# Designing a minibinder against a GntR family regulator

The target is a GntR family transcriptional regulator from Alphaproteobacteria.

Target sequence: MRNLHTSALSGKTRAICEEIEKRLVRGVYRFGDEILANDLVKEFGASRAPVMAAMNYLRAEGYLIITPQVGCRVISPSPSEIEDFFFVYGRVEGAFAAMAAERHDDKGLAMLRMTQQQIQIHTPKKGETITETFVDLVAEFYHQIHQISNSKFEAERAAKYLRMSEFFMFNSNAMNVPGGEPLEIADKERADIIEAIAARDAERASRLMEIHVQGKPKRAGVHQKEAS

Starting binder sequence: SKIEELKEKLKEVGVEKINEEDGKVWVVTSDEKIAIKIAKVLKEFADKHNLSLVDLRVVFLNEKLQKKYLKEIAEILK

This is the structural model for those sequences.
Amino acid sequence: MRNLHTSALSGKTRAICEEIEKRLVRGVYRFGDEILANDLVKEFGASRAPVMAAMNYLRAEGYLIITPQVGCRVISPSPSEIEDFFFVYGRVEGAFAAMAAERHDDKGLAMLRMTQQQIQIHTPKKGETITETFVDLVAEFYHQIHQISNSKFEAERAAKYLRMSEFFMFNSNAMNVPGGEPLEIADKERADIIEAIAARDAERASRLMEIHVQGKPKRAGVHQKEAS
Amino acid sequence: SKIEELKEKLKEVGVEKINEEDGKVWVVTSDEKIAIKIAKVLKEFADKHNLSLVDLRVVFLNEKLQKKYLKEIAEILK
């Protein structure tokens, strides 16, 4: 799992920030959960200052709401707010797929193909649950496409979108998606994106990626409200 | 170091050059006979040191060999 880009932080604040972010992305902290600074102070054996600095960084990145003299909570987006995020994010990843189609070399393409094969092997079968290995490999698929684009400044922004997407998916019951057909369809979609990139077909790579990413909320059951 | 340990293990199976970039290590080979051995060394090393499999790769730049062995290598790295 890639951490948030926290190069502006150092020392104990960075370590605390990385751990809190990990809990957010992995769904240990859920939408709307209260996070108590004093509990974190005790847990990390740290003073309040670096804990609050870490929490404020994550607030600035969009994960937390801090209300003075009241407390800190994890954001609680509506299903439509999550869909809006994936609509925009899908356009971002589409742009990176187009750039990757135009810019890849033999090394980048070979590494991307290896990652997709590893994803397929780790894809949960019917009756199995999604593993941390599967999640990390899927994230690496996107990171490799960002790296192939060779657009350093925009790749850093894309990494933030990707991390937020993981946070939304883990909190919207993505880990409860049964193995089998939905994930096999996603595997086919990634394979098609890679072939479009390999063919240097930027328009097709972009369209396939956009559709693939924008389909994630539906596969995760984001609109399955009131029944759960 | 962990990297020097890996280099020694890979040298034993005939690898003289390792590529290292941004915390990732990959081995490029055109030799079908040692590609499987390389994958096994990487898997054992990853397991021993509890390392992520996304950081250790065997790569064929020859597309024909890549397509032929991709699945087998990925199974070993499973």
């Amino acid at each position: 799992m890639r951490n948030l880009h926290t190069s502006a932080l150092s020392g104990k604040t960075r370590a605390i920030c990385e751990e809190i972010e990990k809990r957010l992305v992995r769904g240990v902290y859920r939408f709307g959960d209260e996070i108590l600074a004093n509990d974190l102070v005790k847990e990390f054996g740290a003073s309040r200052a670096p804990v609050m600095a870490a929490m404020n960084y994550l607030r600035a990145e969009g994960y937390l709401i801090i209300t003075p003299q009241v407390g800190c909570r994890v954001i609680s987006p509506s299903p439509s707010e999550i869909e809006d995020f994936f609509f925009v994010y899908g356009r971002v990843e589409g742009a990176f797929a187009a750039m990757a189609a135009e810019r890849h070399d033999d090394k980048g393409l070979a590494m991307l193909r290896m990652t997709q094969q590893q994803i397929q092997i780790h894809t949960p079968k019917k009756g199995e649950t999604i593993t941390e290995t599967f999640v990390d490999l899927v994230a690496e698929f996107y990171h490799q496409i960002h790296q192939i684009s060779n657009s350093k400044f925009e790749a850093e922004r894309a990494a933030k979108y990707l991390r937020m997407s993981e946070f939304f998916m883990f909190n919207s019951n993505a880990m409860n998606v049964p193995g089998g057909e939905p994930l096999e369809i996603a595997d086919k979609e990634r394979a098609d994106i890679i072939e479009a990139i390999a063919a240097r077909d930027a328009e097709r790579a972009s369209r396939l990626m956009e559709i693939h990413v924008q389909g994630k909320p539906k596969r995760a059951g984001v609109h399955q409200k009131e029944a759960s | 170091s962990k990297i020097e340990e890996l280099k020694e293990k890979l040298k034993e199976v005939g690898v003289e050059k390792i590529n290292e970039e941004d915390g990732k290590v990959w081995v490029v080979t055109s030799d079908e006979k040692i590609a499987i051995k390389i994958a096994k060394v990487l898997k054992e090393f990853a397991d021993k040191h509890n390392l992520s499999l996304v950081d250790l790769r065997v790569v064929f730049l020859n597309e024909k060999l890549q397509k032929k062995y991709l699945k087998e290598i990925a199974e070993i790295l499973k």

All structures and binding outcomes here are computer predictions, not measurements.

## 1. R57Q+F60L

Q: On the binder's third strand, Arg57 hydrogen-bonds to target Thr115 and the backbone of target Met111, while Phe60 grazes target Ala110. What does R57Q+F60L do?

A: The variant is predicted to bind more tightly, and both substitutions are carried forward. Gln57 hydrogen-bonds to target Thr115 and Gln144, and Leu60 still only grazes Ala110. A shorter, neutral amide may suit this polar patch better than arginine, but neither substitution can be credited alone.

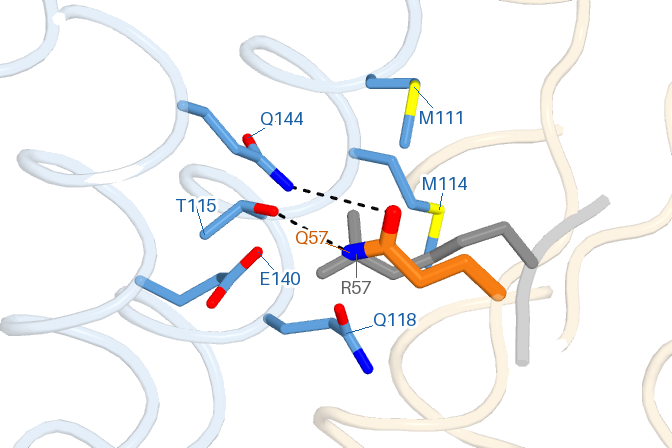
R57Q, with the old side chain gray, the new one orange, and target residues including Met111, Thr115 and Gln144 blue. These views use one predicted model apiece and draw its polar contacts as dashes; the discussion ignores those that don't recur across predictions.

## 2. E75K

Q: Glu75, in the binder's third helix, rests against target Ile121. What happens when E75K reverses its charge?

A: The modelled interface deteriorates sharply, and Glu75 stays. The model cannot place the variant reliably, so no new contacts can be read. Contact with an uncharged isoleucine does not explain a charge preference; one possibility is that Lys75 repels the binder's own Lys71 and Lys78.

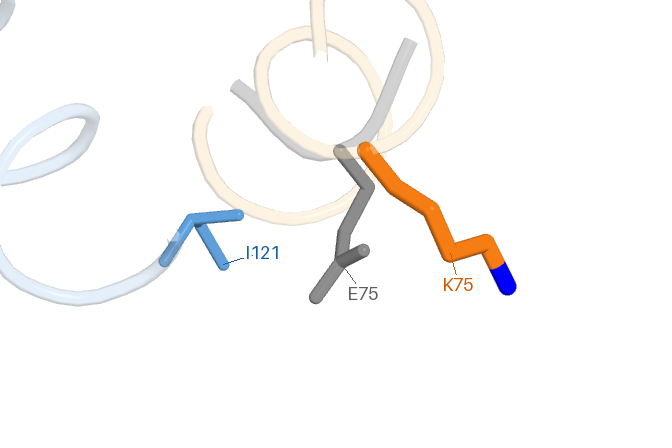
E75K beside target Ile121.

## 3. A74Y

Q: Ala74, in the same binder helix, sits against target Gln117 and Gln118. How does the aromatic ring of A74Y fare here?

A: Binding is far less likely, by the model, and alanine is retained. No dependable bound arrangement emerges. Alanine's methyl group lets helices approach closely, and there is probably too little room for tyrosine.

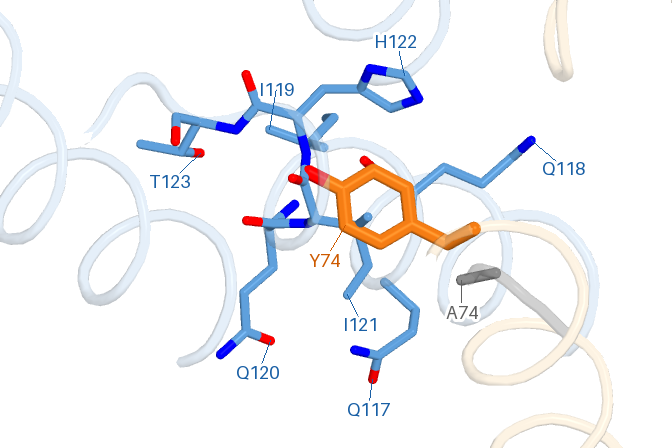
A74Y laid onto the earlier design's pose, with target residues Gln117 through Thr123.

## 4. L77H

Q: Near the end of that helix, binder Leu77 lightly brushes target Met114, Gln118 and His122. What follows from L77H?

A: The predicted effect is strongly negative, so Leu77 remains. The variant's position on the target is uncertain. Such light contacts hardly explain the loss, though leucine may support a hydrophobic core that the more polar histidine disturbs.

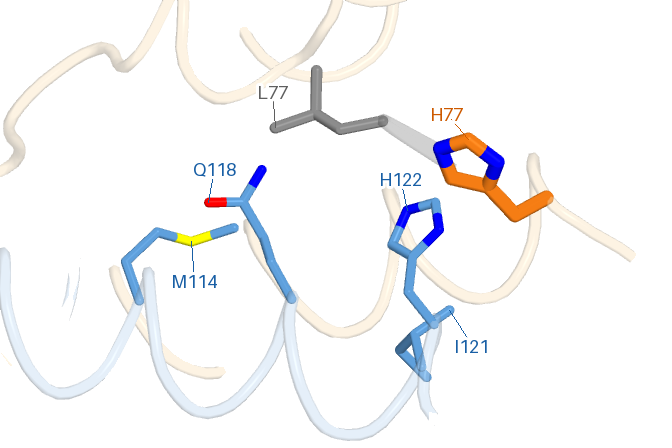
L77H superimposed on the earlier design's pose, with target Met114, Gln118, Ile121 and His122.

## 5. Q66H

Q: In the best design so far, Gln66 of the third helix hydrogen-bonds to target Arg113. What does Q66H change?

A: This variant is predicted to bind more weakly and is set aside. His66 finds no stable partner, and binder Gln57 loses its hydrogen bond to target Thr115. Glutamine's flexible amide may reach the arginine in a way that a rigid ring cannot.

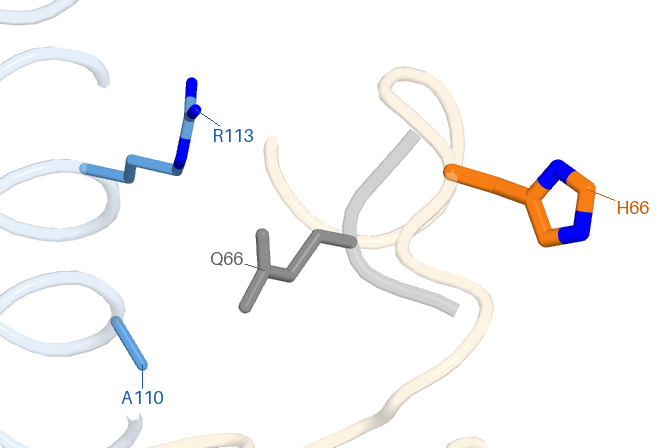
Q66H with target Ala110 and Arg113.

## 6. E63D

Q: Binder Glu63, early in the third helix, makes only marginal contact with target Arg113 at this stage. What comes of shortening it with E63D?

A: Predicted binding is essentially unchanged, and Glu63 is kept. Asp63 has no lasting contact with the target. The original contact is faint in this design, so losing it presumably costs little.

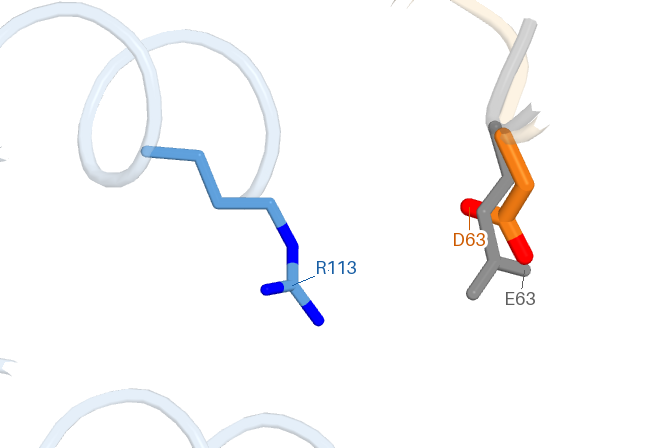
E63D near target Arg113.

## 7. L70V+A74S

Q: Binder Leu70 lies across target Arg113, Met114 and Gln117, and Ala74, a helical turn later, meets target Gln117 and Gln118. How does L70V+A74S perform?

A: By the model, it is much less likely to bind, and both substitutions are dropped. There is no trustworthy bound structure to inspect. Valine has less reach than leucine, serine is more polar than alanine, and both favor helices less. Either substitution could be responsible.

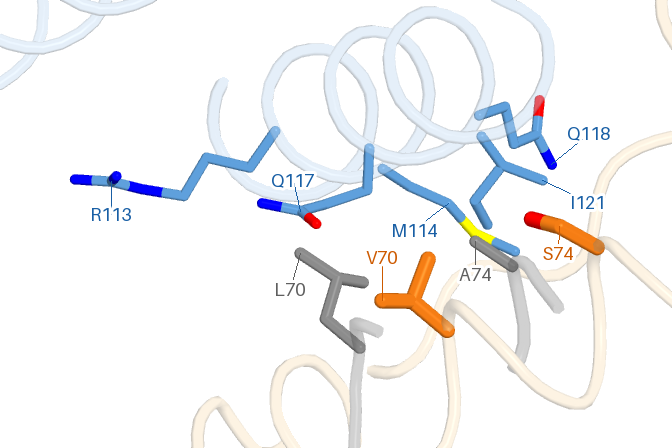
L70V+A74S with target Arg113, Met114, Gln117, Gln118 and Ile121.

## 8. V58I

Q: Val58, on the binder's third strand, just reaches target Met114. What is the effect of adding a carbon with V58I?

A: The modelled interface improves, making this the best design so far. Ile58 still only skims Met114, so the contacts do not explain the gain. The larger side chain may fill space within the binder and steady its binding face.

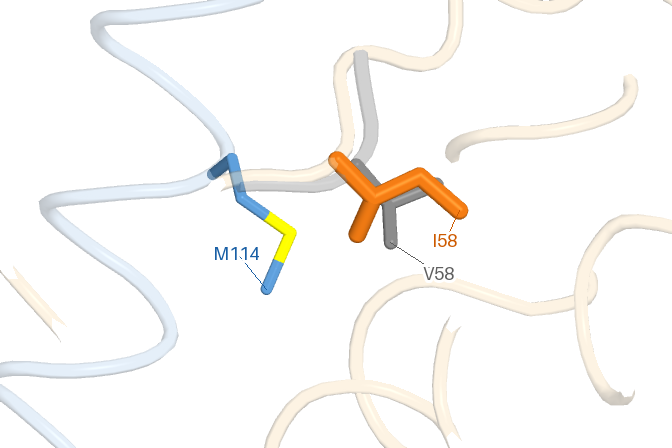
V58I near target Met114.

## 9. L53P

Q: Leu53 sits in a binder loop, in glancing contact with target Gln118. What does L53P bring?

A: Tighter binding is predicted, and Pro53 is carried forward. Its backbone hydrogen-bonds to Gln118, and the residue nestles against target Thr133. Proline restricts backbone motion and may hold the loop in a shape that fits this surface.

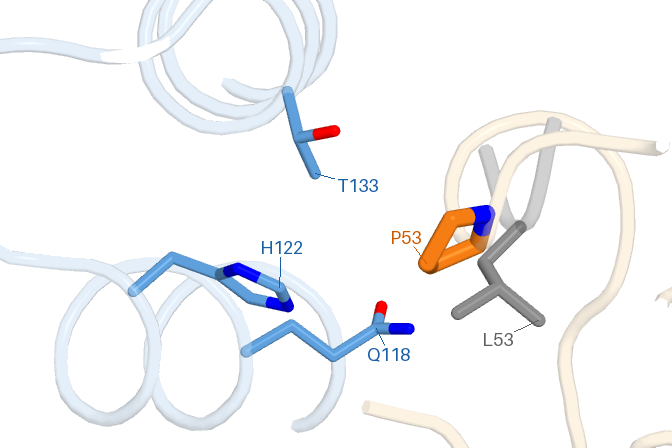
L53P with target Gln118, His122 and Thr133.

## 10. L60Y

Q: Binder Leu60 has only a faint contact with target Ala110. How does the design respond to L60Y?

A: It is predicted to bind far more weakly, so leucine stays. Tyr60 brushes target Asp106 and Ala110. Binder Gln66 gains contact with Ala110 as binder Val59 loses it, and binder Pro53 and Gln57 lose the hydrogen bonds that both make to target Gln118 in the best design so far. The bulky, hydroxyl-bearing ring may shift the strand.

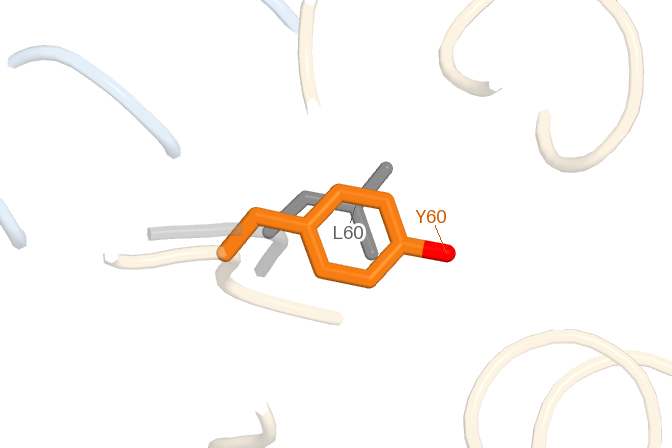
L60Y, with no target residue close enough to be drawn.

## 11. E63N+K71E

Q: Binder Glu63 now forms a salt bridge with target Arg113, and binder Lys71 leans on target Gln117. What results from E63N+K71E?

A: The predicted effect is large and negative, and neither substitution is kept. Asn63 makes no steady contact, while Glu71 still meets Gln117. Binder Trp26 and Val59 shift toward target Lys107, and binder Gln57 loses its hydrogen bond to target Gln118. The missing salt bridge may matter, but its effect cannot be separated from the charge reversal at 71.

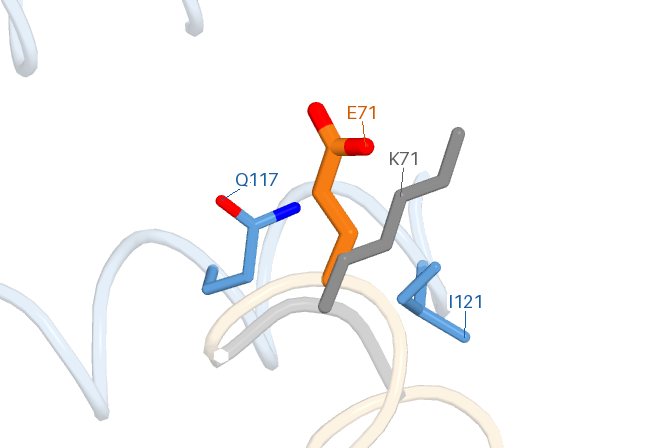
K71E with target Gln117 and Ile121.

## 12. L60N

Q: L60N puts a small amide in place of binder Leu60, which skims target Ala110. What does the model make of it?

A: The modelled interface deteriorates greatly, and Leu60 is retained. Asn60 still skims Ala110, but binder Trp26, Gln57 and Glu63 lose their links to target Met111, Thr115 and Arg113, respectively. Tyrosine and asparagine differ in size yet both carry polar groups, suggesting that position 60 needs a nonpolar side chain to support the fold.

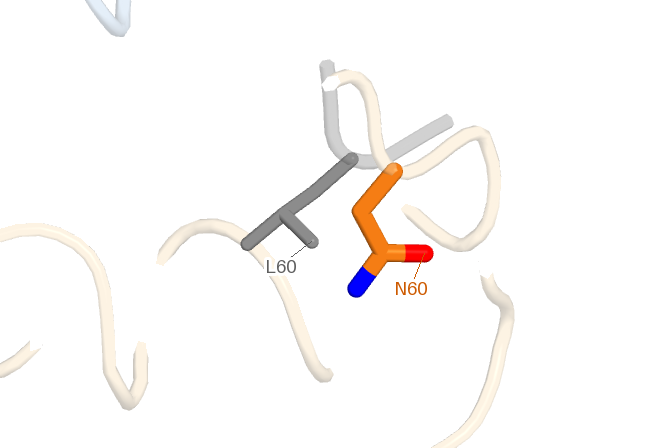
L60N, with no target residue within drawing distance.

## 13. D22E

Q: Asp22, in a binder loop, has no consistent contact with the target. What happens when D22E lengthens it?

A: The variant is about equally likely to bind, by the model, and Asp22 stays. Glu22 forms a salt bridge with target Arg2, and binder Leu61 gains contact with target Asp106. Arg2 lies in a loop at the start of its chain, where mobility and competition from water may make an ion pair worth little.

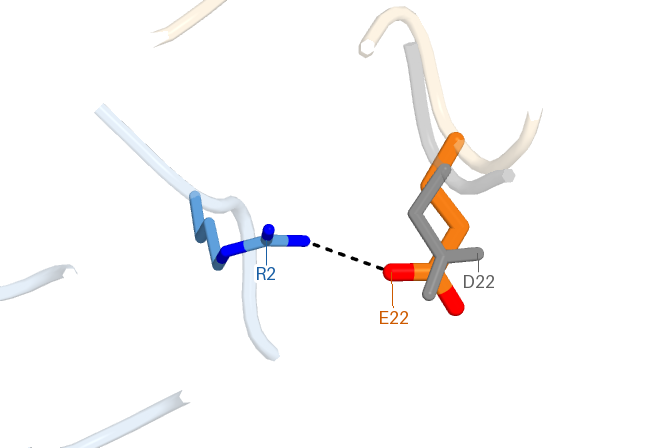
D22E beside target Arg2.

## 14. V54I+L70S

Q: Binder loop residue Val54 contacts target Asp136, Leu137 and Glu140, while binder Leu70 covers target Arg113, Met114 and Gln117. How does V54I+L70S fare?

A: Much weaker binding is predicted, and the pair is discarded. Ile54 keeps valine's partners, whereas Ser70 reaches only Gln117, and binder Glu63 loses its salt bridge to Arg113. Removing leucine's hydrophobic cover from Met114 seems the likelier cause, although neither substitution is tested alone.

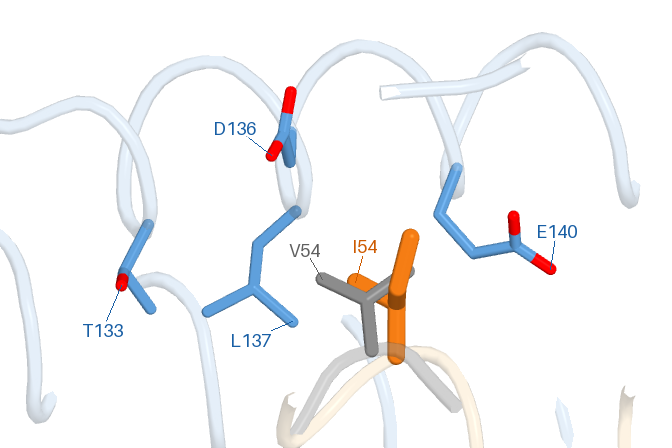
V54I with target Thr133, Asp136, Leu137 and Glu140.

## 15. K78W

Q: The binder's C-terminal residue, Lys78, lies against target Ile121. What does K78W do there?

A: The model finds binding far less likely, so lysine remains. Trp78 settles on target Gln118 instead. Despite new contacts elsewhere, binder Pro53 loses its hydrogen bond to Gln118, binder Ala74 parts from the same residue, and binder Ile73 leaves target Met114. The large indole may wedge the helices apart.

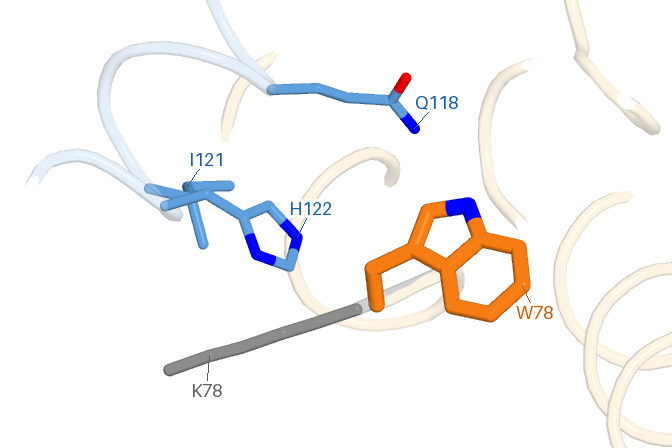
K78W with target Gln118, Ile121 and His122.

## 16. I73T+E75G

Q: In the binder's third helix, Ile73 touches target Met114 and Glu75 touches target Ile121. What is the effect of I73T+E75G?

A: The predicted effect is strongly negative, and the best design so far stands. The model settles on no reliable placement. Threonine offers methionine less hydrophobic surface and glycine tends to loosen helices, so either or both may contribute.

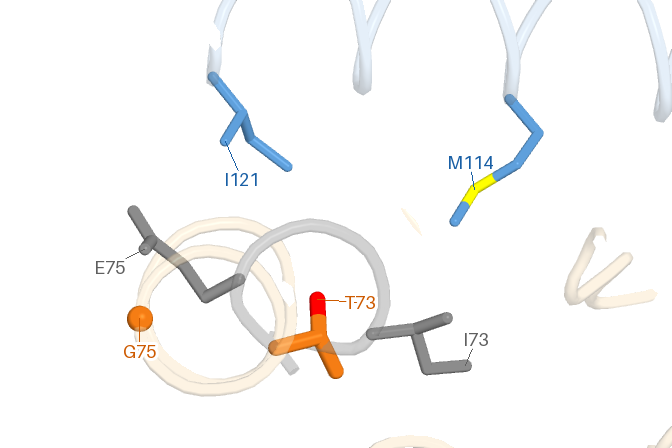
I73T+E75G with target Met114 and Ile121.

## 17. W26S

Q: Trp26, on the binder's second strand, rests on target Met111. What follows when W26S removes its rings?

A: Predicted binding holds roughly level, and Trp26 is kept. Ser26 has no stable target contact, and binder Pro53 loses its backbone hydrogen bond to target Gln118. Neither interaction appears essential, perhaps in part because binder Val59 also covers Met111.

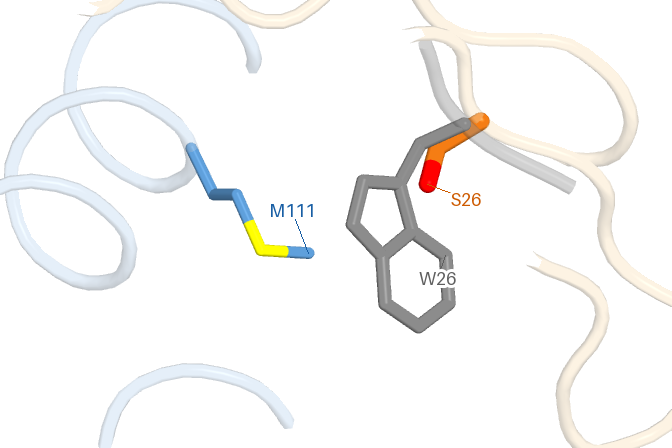
W26S near target Met111.

## 18. L61A+Q66S

Q: Binder Leu61, in the loop after the third strand, contacts target Lys107, and binder Gln66 hydrogen-bonds to target Arg113. What happens when L61A+Q66S shortens both?

A: The modelled interface deteriorates severely, and neither substitution is adopted. Ala61 and Ser66 make no lasting target contacts, and binder Val59, Glu63 and Leu70 lose their hold on target Ala110, Arg113 and Met114, respectively. The longer side chains may brace this end of the interface, though their separate contributions are unresolved.

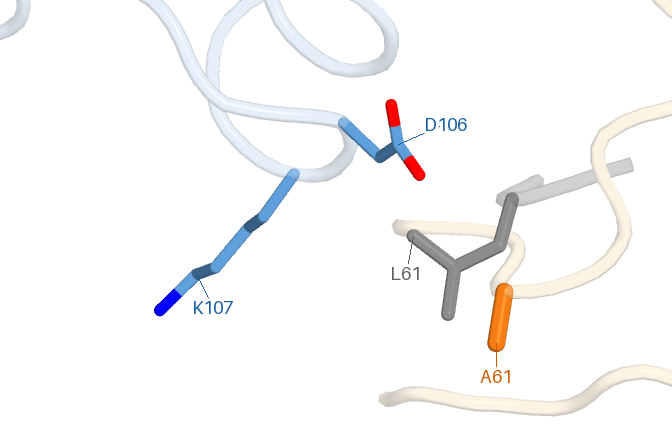
L61A with target Asp106 and Lys107.

## The best design overall

The best design is variant 9, which carries L53P+R57Q+V58I+F60L and is predicted to bind far more tightly than the starting binder. Its interface is modelled with confidence.

Final binder sequence: SKIEELKEKLKEVGVEKINEEDGKVWVVTSDEKIAIKIAKVLKEFADKHNLSPVDLQIVLLNEKLQKKYLKEIAEILK

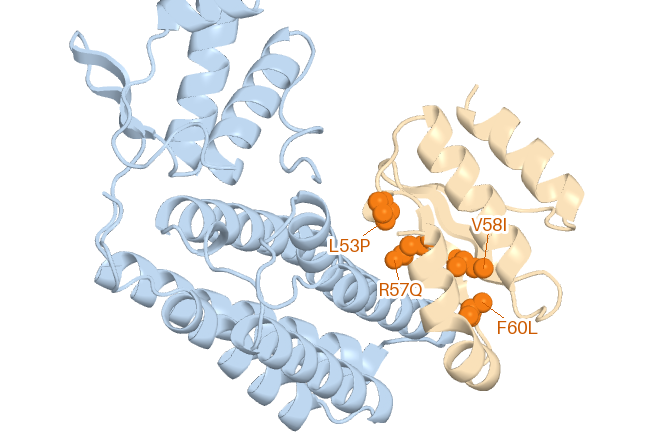
The whole final complex, with the target pale blue, the binder pale orange, and side chains that differ from the start as orange spheres.

## What this target wants from a binder

The predictions favor a binder helix fitted closely along the target helix from Arg113 to Ile121. On the binder, that means hydrophobic Leu70 and Ile73 over target Met114, small Ala74 against target Gln117 and Gln118, and long, flexible Glu75 and Lys78 beside target Ile121. Binder Glu63 and Gln66 offer target Arg113 an acid and an amide, while binder Leu61 and Lys71 lie against target Lys107 and Gln117. The evidence for positions 61, 70, 71 and 73 comes only from paired substitutions.

On the binder's neighboring loop and strand, the model favors rigid Pro53 by target Thr133 and retains nonpolar Val54 against target Leu137 and Val59 against target Ala110 and Met111. Neutral Gln57, adopted together with Leu60, hydrogen-bonds to target Thr115 and Gln118. Hydrophobic Ile58, Leu60 and Leu77 hardly reach the target yet influence predicted binding, probably by supporting the binder's fold.

The predictions argue against aromatic bulk at binder positions 74 and 78, polar side chains at 60 and 77, histidine at 66 and lysine at 75. Paired substitutions also caution against shortening the helix's hydrophobic side chains. Adding a salt bridge to target Arg2 or removing the rings of binder Trp26 makes little predicted difference, so a visible contact is not always an important one.